Mutational analysis of a nanobody against a Streptomyces SH3 domain-containing protein

The target was an SH3 domain-containing protein from Streptomyces: MHLTRRLFTTAAAFVLATALSTAPPAAAAPTASAPCTSMWKAAHKVAVRKPAGNEGPVATTASPLVRYLRRGEKVRSCVVAIGRGGRSAYQECGGGSQWRIVLGGQVPARCLKRARP

Starting nanobody, numbered sequentially along the chain: QVQLQESGGGLVQAGGSLRLSCTTSGRTSSIKAVSWFRQAPGEEREFVGAIELSGGSLYYADSVKGRFTISRDNAKNTFYLQMNSLKTEDTAVYYCAALTGDGNLFSAGEFKYWGQGTQVTVSS

Predicted starting complex, target first:
């Protein structure tokens, strides 16, 4: 008797069964997040920056450098960050204030273009 | 220790708007970020957007940027998700969740504290 297959299940059936009805919304709380599949390409060399501990969570052009993306380098990202006030403004790539979240840090969003996966 | 409750869901035509509310209670001073997620039938929870309470920084998934806006009313311990230009693809159960420690605010698996969810249905 062999059996190890556990893939076929259309998830819905198992997720609902054991919900505790009281405090938590637990029946519907999955452990997995939808994966990010969107790719973005640097049109030129661009800094990846990470805010210092005293800067708040969105980068600025003065934030510590983590690395550079090379021209043509692709990175995965599905999220943009918007800081409060004008501190996150940048002049490069036509200027803007939104930062794209990438592995290791943040990049001026206008310096990346959508690319194929 | 932290409780969240969503409200404001409902049925709306494509192109319409809704505003969801997320009311927090309990140890609300421990909250570092509030994220919104959504889940359509048969799908995993998708990040929608978030606010970090220190400095008020905002994050949006590309699928909703420019259409959805997150705001906060400190006096009421309430966070809002304003949804404009709704599409049928926005149909889902919407959840708010709170992060009280370090964690990836874009990943549903990092959150302990969740609301019950509110259904949003967008019809053509």
């Amino acid at each position: 008797m062999h059996l190890t297959r556990r893939l076929f299940t259309t998830a819905a059936a198992f997720v609902l069964a054991t919900a505790l009805s009281t405090a938590p919304p637990a029946a519907a709380a999955p452990t997995a997040s939808a994966p990010c599949t969107s790719m973005w390409k640097a049109a030129h060399k661009v800094a990846v920056r990470k805010p210092a501990g005293n800067e708040g969570p969105v980068a600025t052009t003065a934030s510590p450098l983590v690395r550079y993306l090379r021209r043509g380098e692709k990175v995965r990202s599905c999220v943009v960050a918007i800081g409060r006030g004008g501190r996150s403004a940048y002049q490069e790539c036509g200027g803007g204030s939104q930062w794209r979240i990438v592995l290791g840090g943040q990049v001026p969003a206008r310096c990346l273009k959508r690319a194929r996966p | 220790q932290v409780q969240l409750q969503e409200s404001g869901g409902g049925l709306v035509q494509a192109g319409g708007s809704l505003r969801l509310s997320c009311t927090t209670s309990g140890r609300t001073s421990s909250i570092k970020a509030v994220s919104w997620f959504r889940q359509a039938p048969g799908e995993e929870r998708e990040f929608v957007g978030a606010i970090e309470l220190s400095g008020g920084s905002l994050y949006y998934a590309d699928s909703v940027k420019g259409r959805f806006t997150i705001s906060r009313d400190n006096a009421k311990n309430t966070f809002y998700l304003q949804m404009n230009s709704l599409k049928t693809e926005d149909t889902a159960v919407y959840y708010c969740a709170a992060l009280t420690g370090d964690g990836n605010l874009f990943s549903a698996g990092e959150f302990k504290y969740w609301g019950q969810g509110t259904q949003v249905t967008v019809s053509s």

All structures and binding effects described here were computed, and none was measured.

1. The first variant carried D102R+F106Y, both in CDR3. D102 had no stable target contact, while F106 lay against target V79 and I101. The model expected binding to rise, and this variant became the parent. R102 also found no steady partner, and Y106 kept only I101, so the new contacts did not explain the gain.

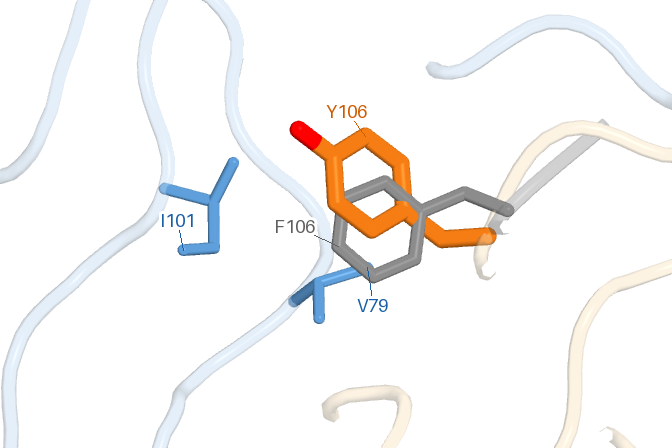
F106Y beside target V79 and I101, with the old side chain gray, the new one orange and target residues blue. Only one of the repeated predictions is pictured each time, with dashes for its possible hydrogen bonds; the discussion ignores those that don't recur across predictions.

2. G56W+Y106N+G109H replaced a CDR2 glycine that grazed target R84, the tyrosine on target I101, and a CDR3 glycine whose backbone hydrogen-bonded to target T31. Once these mutations were made, the predicted interaction was severely undermined. W56 gained nothing, N106 only brushed target S33 and V79, and H109 lost the bond. Loosening CDR3 at two points may have been responsible.

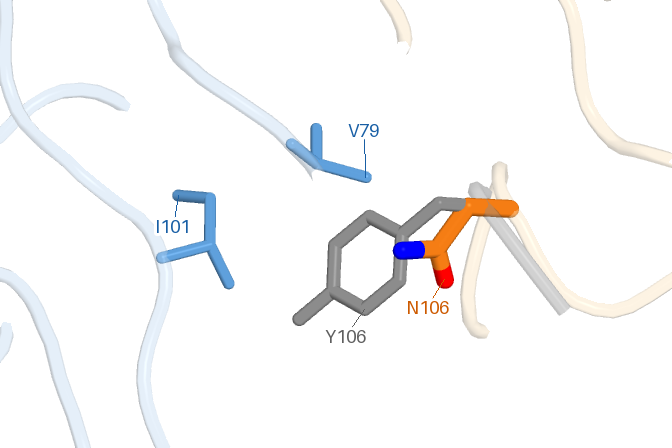
Y106N with target V79 and I101.

3. S54K+L58A altered CDR2, where S54 had no steady partner and L58 shared a backbone hydrogen bond with target I82. Checked in silico, it looked like a downgrade. K54 remained unengaged and A58 kept the bond, leaving the loss unexplained.

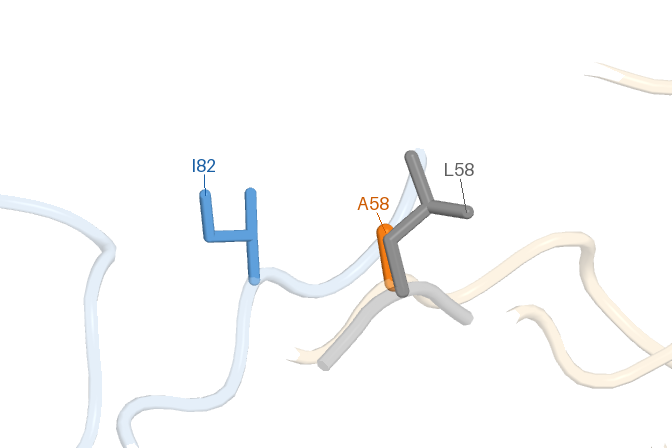
L58A with target I82.

4. In S57I+S107V+A108I, both serines had only marginal contacts, whereas A108 rested on target T31 and S33 and hydrogen-bonded to S33 through its backbone. The variant was predicted to bind more weakly than the parent. I57 packed against target P57, V58 and R84, V107 had no stable contact, and I108 met target P30 and S33 without the bond. The CDR3 changes may have outweighed the added CDR2 packing.

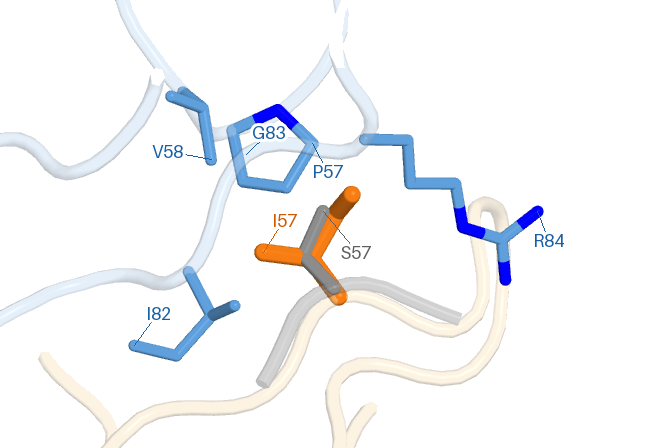
S57I with target P57, V58, I82, G83 and R84.

5. E52A+L58V+Y106F changed the residues touching target P57, I82 and I101, respectively. In terms of modelled binding, the variant was impaired. V58 kept the backbone bond and F106 regained target V79, but A52 in CDR2 scarcely reached the proline. Lost cover over that ring was one plausible cost.

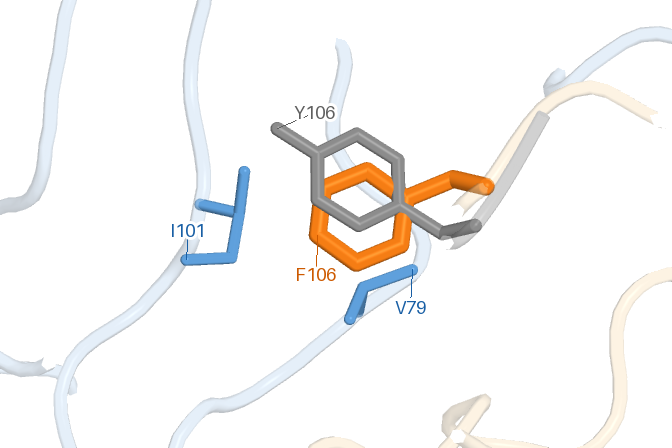
Y106F with target V79 and I101.

6. G55V+L58W+A108I enlarged a glycine that grazed target R84, the leucine bonded to target I82, and the alanine on target T31 and S33. Predicted affinity stayed about level, and the parent was kept. V55 made only glancing contacts, W58 kept the bond and lay against R84, and I108 again met target P30 and S33 without a hydrogen bond. Gains and losses may have cancelled.

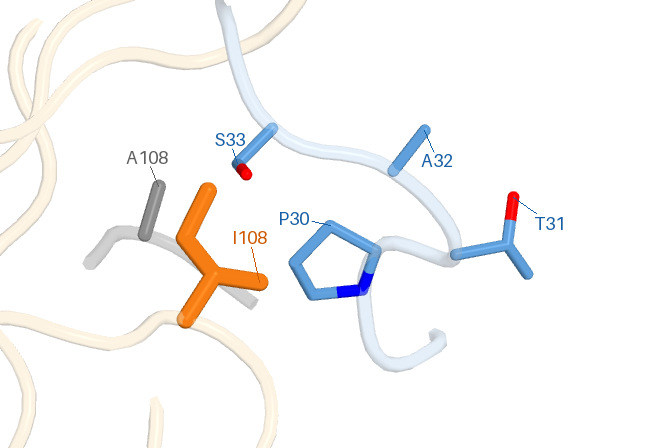
A108I with target P30, T31, A32 and S33.

7. G56N+L58D+Y59V replaced the glycine near target R84, the leucine bonded to target I82, and a CDR2 tyrosine that covered target V79 and A81 and hydrogen-bonded to the backbone of target P57. The model expected binding to fall. In a shifted pose, N56 made a backbone hydrogen bond to R84 and D58 a salt bridge, but V59 kept only A81. The new polar contacts apparently could not make up for the tyrosine's reach.

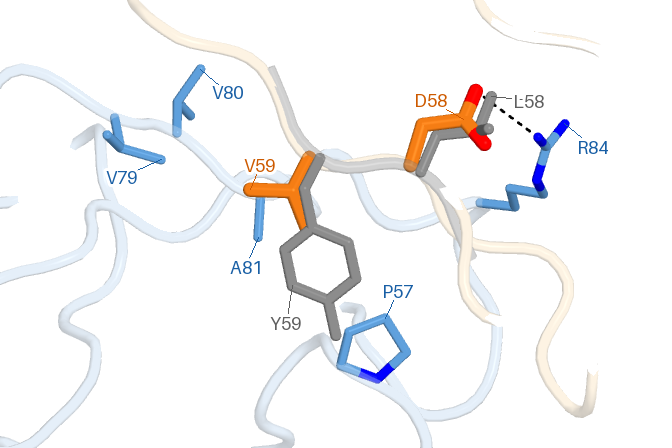
Y59V and L58D with target P57, V79, V80, A81 and R84, the old binder superposed on the new pose.

8. S57T+Y59D changed the same tyrosine and a serine lying loosely beside target P57 and V58. With these mutations, the computed interaction was greatly weakened. No reliable pose emerged, so contacts could not be assigned. Burying a carboxylate against nonpolar target V79 and A81 would plausibly be costly.

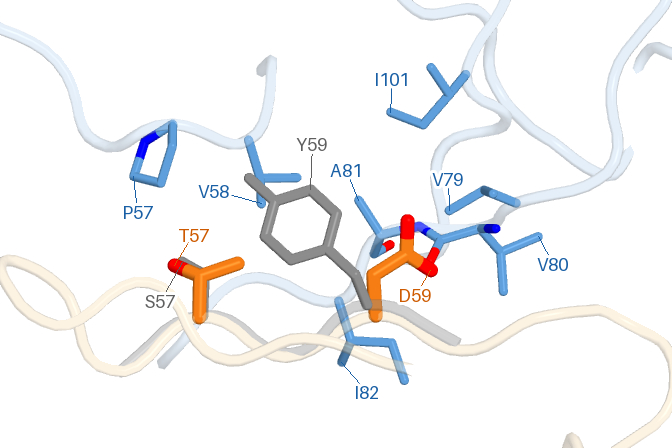
Y59D and S57T superposed on the parent's pose, near target P57, V58, V79 and A81.

9. S57V+Y106F replaced that loosely placed serine and the tyrosine on target I101. In silico, this looked like a step down. V57 contacted target P57 and V58, and F106 contacted target V79 and I101, while binder Y59 lost V79. Extra nonpolar contact was apparently not sufficient, and the cause of the decline was unclear.

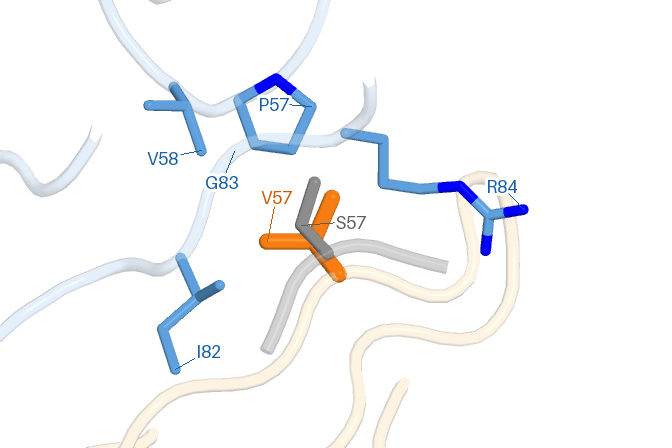
S57V with target P57, V58, I82, G83 and R84.

10. S57T+Y106F+G109S changed the same two residues plus the glycine bonded to target T31. The model had it binding more weakly than the parent. T57 settled against target P57 and V58, F106 added target V79, and S109 preserved the bond. Binder K65 came near the like-charged target R100, but it had also done so in variant 6 without a net penalty.

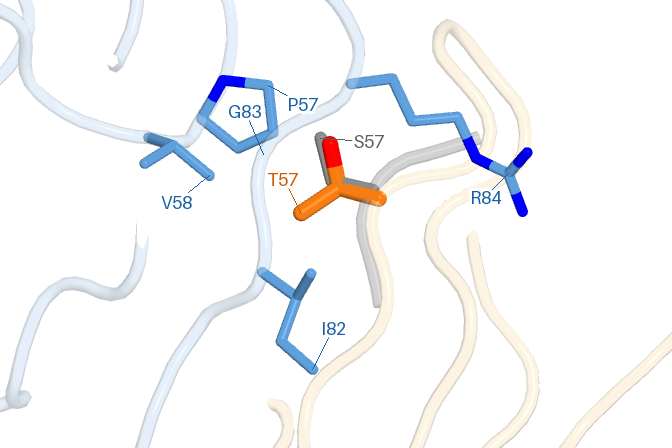
S57T with target P57, V58, I82, G83 and R84.

11. L58A+Y106F+S107T altered residues that bonded to target I82, rested on target I101 and grazed target S33, respectively. Predicted binding was impaired. Those contacts all survived and F106 added target V79, so they offered no clear explanation, although variant 3 had also carried L58A.

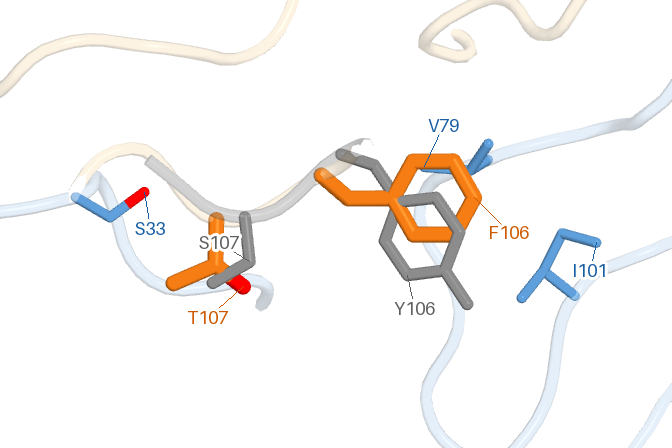
Y106F and S107T with target S33, V79 and I101.

12. Y59K+Y106R replaced the two tyrosines that together covered target V79, A81 and I101. Computed affinity was sharply diminished relative to the parent. The binder could not be placed with confidence. As in variant 8, charged side chains probably suited this hydrophobic strand surface poorly.

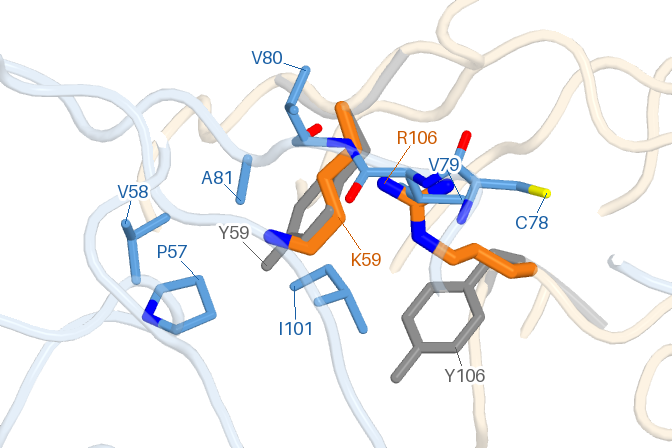
Y59K and Y106R superposed on the parent's pose, near target P57, V79, A81 and I101.

13. E52F+G55R+G109Q changed the glutamate on target P57, a glycine grazing target R84, and the glycine bonded to target T31. The model expected binding to rise, and this variant replaced variant 1 as the parent. F52 lay on P57, R55 packed against target G56 and P57, and Q109 kept the backbone bond while adding a hydrogen bond to target S33. Aromatic rings pair well with proline, but any of the three mutations could have contributed.

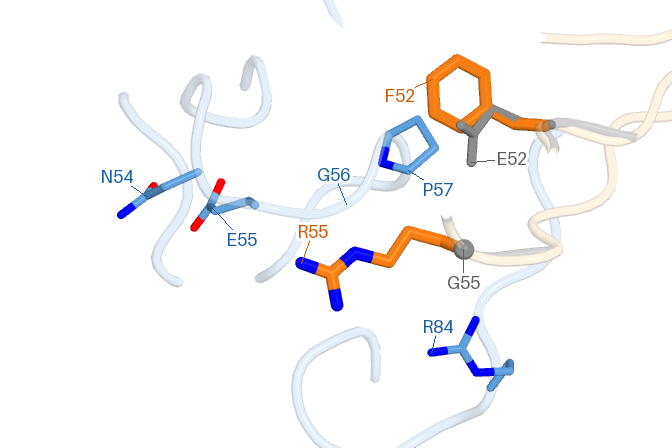
G55R and E52F with target N54, E55, G56, P57 and R84.

14. F52W+Y106A+Q109L replaced the rings on target P57 and I101 and the glutamine bonded to target T31 and S33. After these mutations, the predicted interaction was roughly preserved, and the parent was kept. W52 moved onto target E55 and G56, A106 only brushed target V79, and L109 traded hydrogen bonds for packing along target T31 to S33. New contacts may have offset removal of the ring at binder position 106.

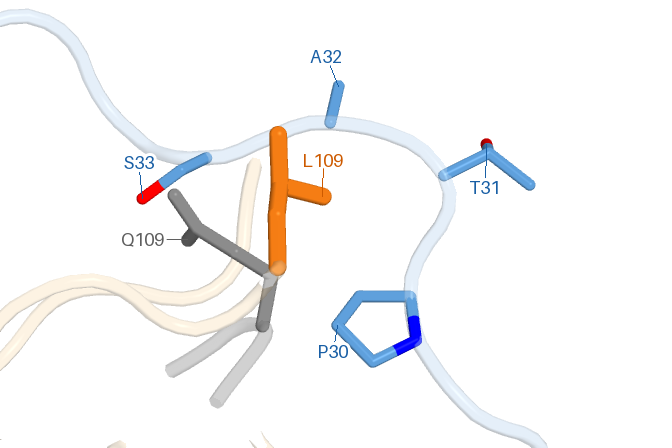
Q109L with target P30, T31, A32 and S33.

15. F52S+Y106F changed the same rings on target P57 and I101. Checked computationally, it appeared to be a downgrade. F106 added target V79, but S52 hardly touched the proline. This echoed variant 5 and suggested that binder position 52 needed a larger side chain.

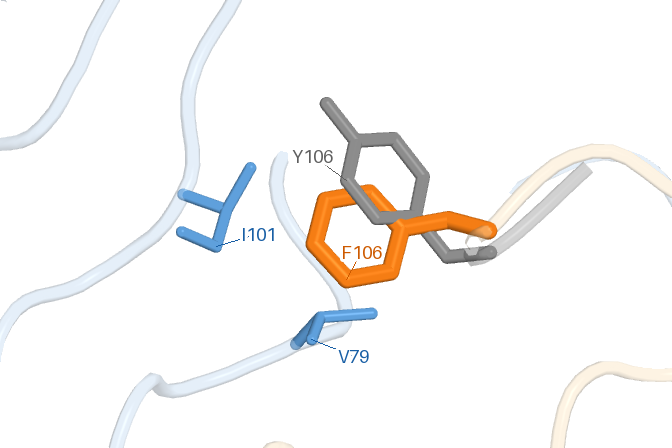
Y106F with target V79 and I101.

16. L58F+A108H+Q109T altered the leucine bonded to target I82 and the CDR3 pair holding target T31 and S33. It was predicted to bind far more weakly than the parent. F58 kept its bond, but H108 and T109 had no stable contacts, the pose shifted, and framework E44 and R45 lost their hold on target A34. Histidine may have fitted poorly against this target loop, though its effect was not isolated.

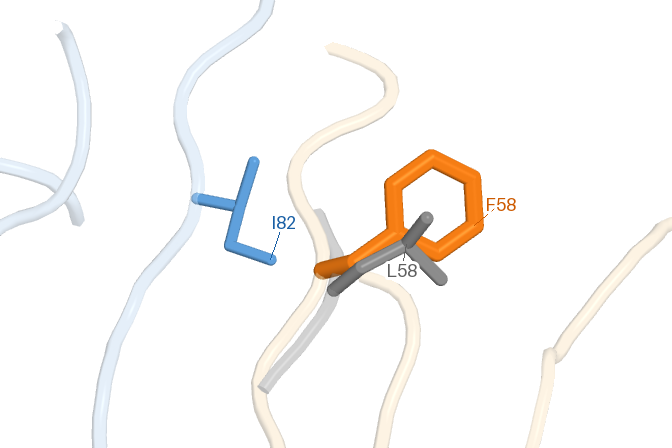
L58F with target I82.

17. S57I+Y106F+Q109G replaced the serine grazing target P57, V58 and R84, the tyrosine on target I101, and the glutamine bonded to target T31 and S33. Modelled binding was improved, and the variant became the parent. I57 packed against V58 and F106 against target V79 and I101, while G109 made only faint contacts. Hydrophobic packing may have helped, but S57I and Y106F had each appeared in poorer variants, so any benefit seemed to depend on context.

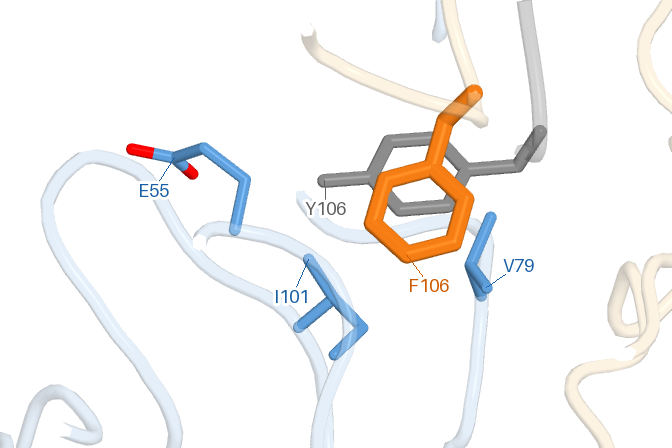
Y106F with target E55, V79 and I101.

Variant 17 was the best design overall and was predicted to bind far better than the starting nanobody. Positions 106 and 109 had returned to their original residues, leaving E52F+G55R+S57I+D102R.

Final sequence: QVQLQESGGGLVQAGGSLRLSCTTSGRTSSIKAVSWFRQAPGEEREFVGAIFLSRGILYYADSVKGRFTISRDNAKNTFYLQMNSLKTEDTAVYYCAALTGRGNLFSAGEFKYWGQGTQVTVSS

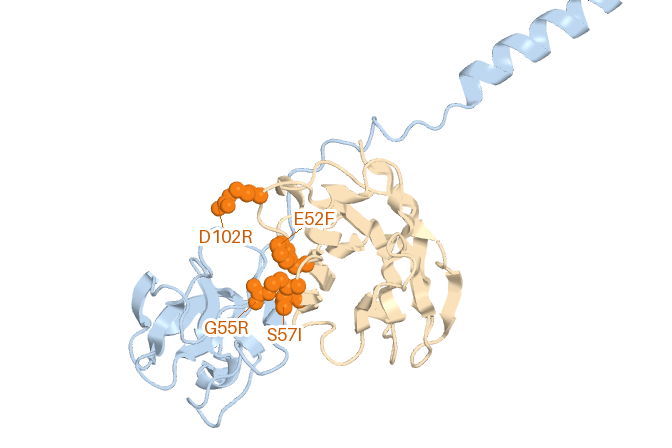
The final complex, with the target pale blue, the binder pale orange and side chains that differ from the start as orange spheres.

Overall, the predictions favored a binder that paired with the target segment from C78 to I82. Binder L58, Y60 and D62 made backbone hydrogen bonds to target I82, V80 and C78, supported by a salt bridge from D62 to target R100 and a hydrogen bond from binder K65 to target Q98. Binder F47, Y59 and F106 covered the nonpolar target residues V79, A81 and I101. Tyrosine was preferred at binder position 59, where every replacement came in a poorer variant. Position 106 held phenylalanine or tyrosine in every parent, although alanine was tolerated in one combination.

Against target G56 to V58, the predictions favored an aromatic residue at binder position 52, combined with arginine at 55 and isoleucine at 57. Target A32 to A34 was held by binder E44, R45 and the small A108. They disfavored designs with charge on the hydrophobic strand surface, small residues at binder position 52, or CDR3 changes that released the loop around target S33. Because every variant carried several mutations, these preferences remained inferences from combinations.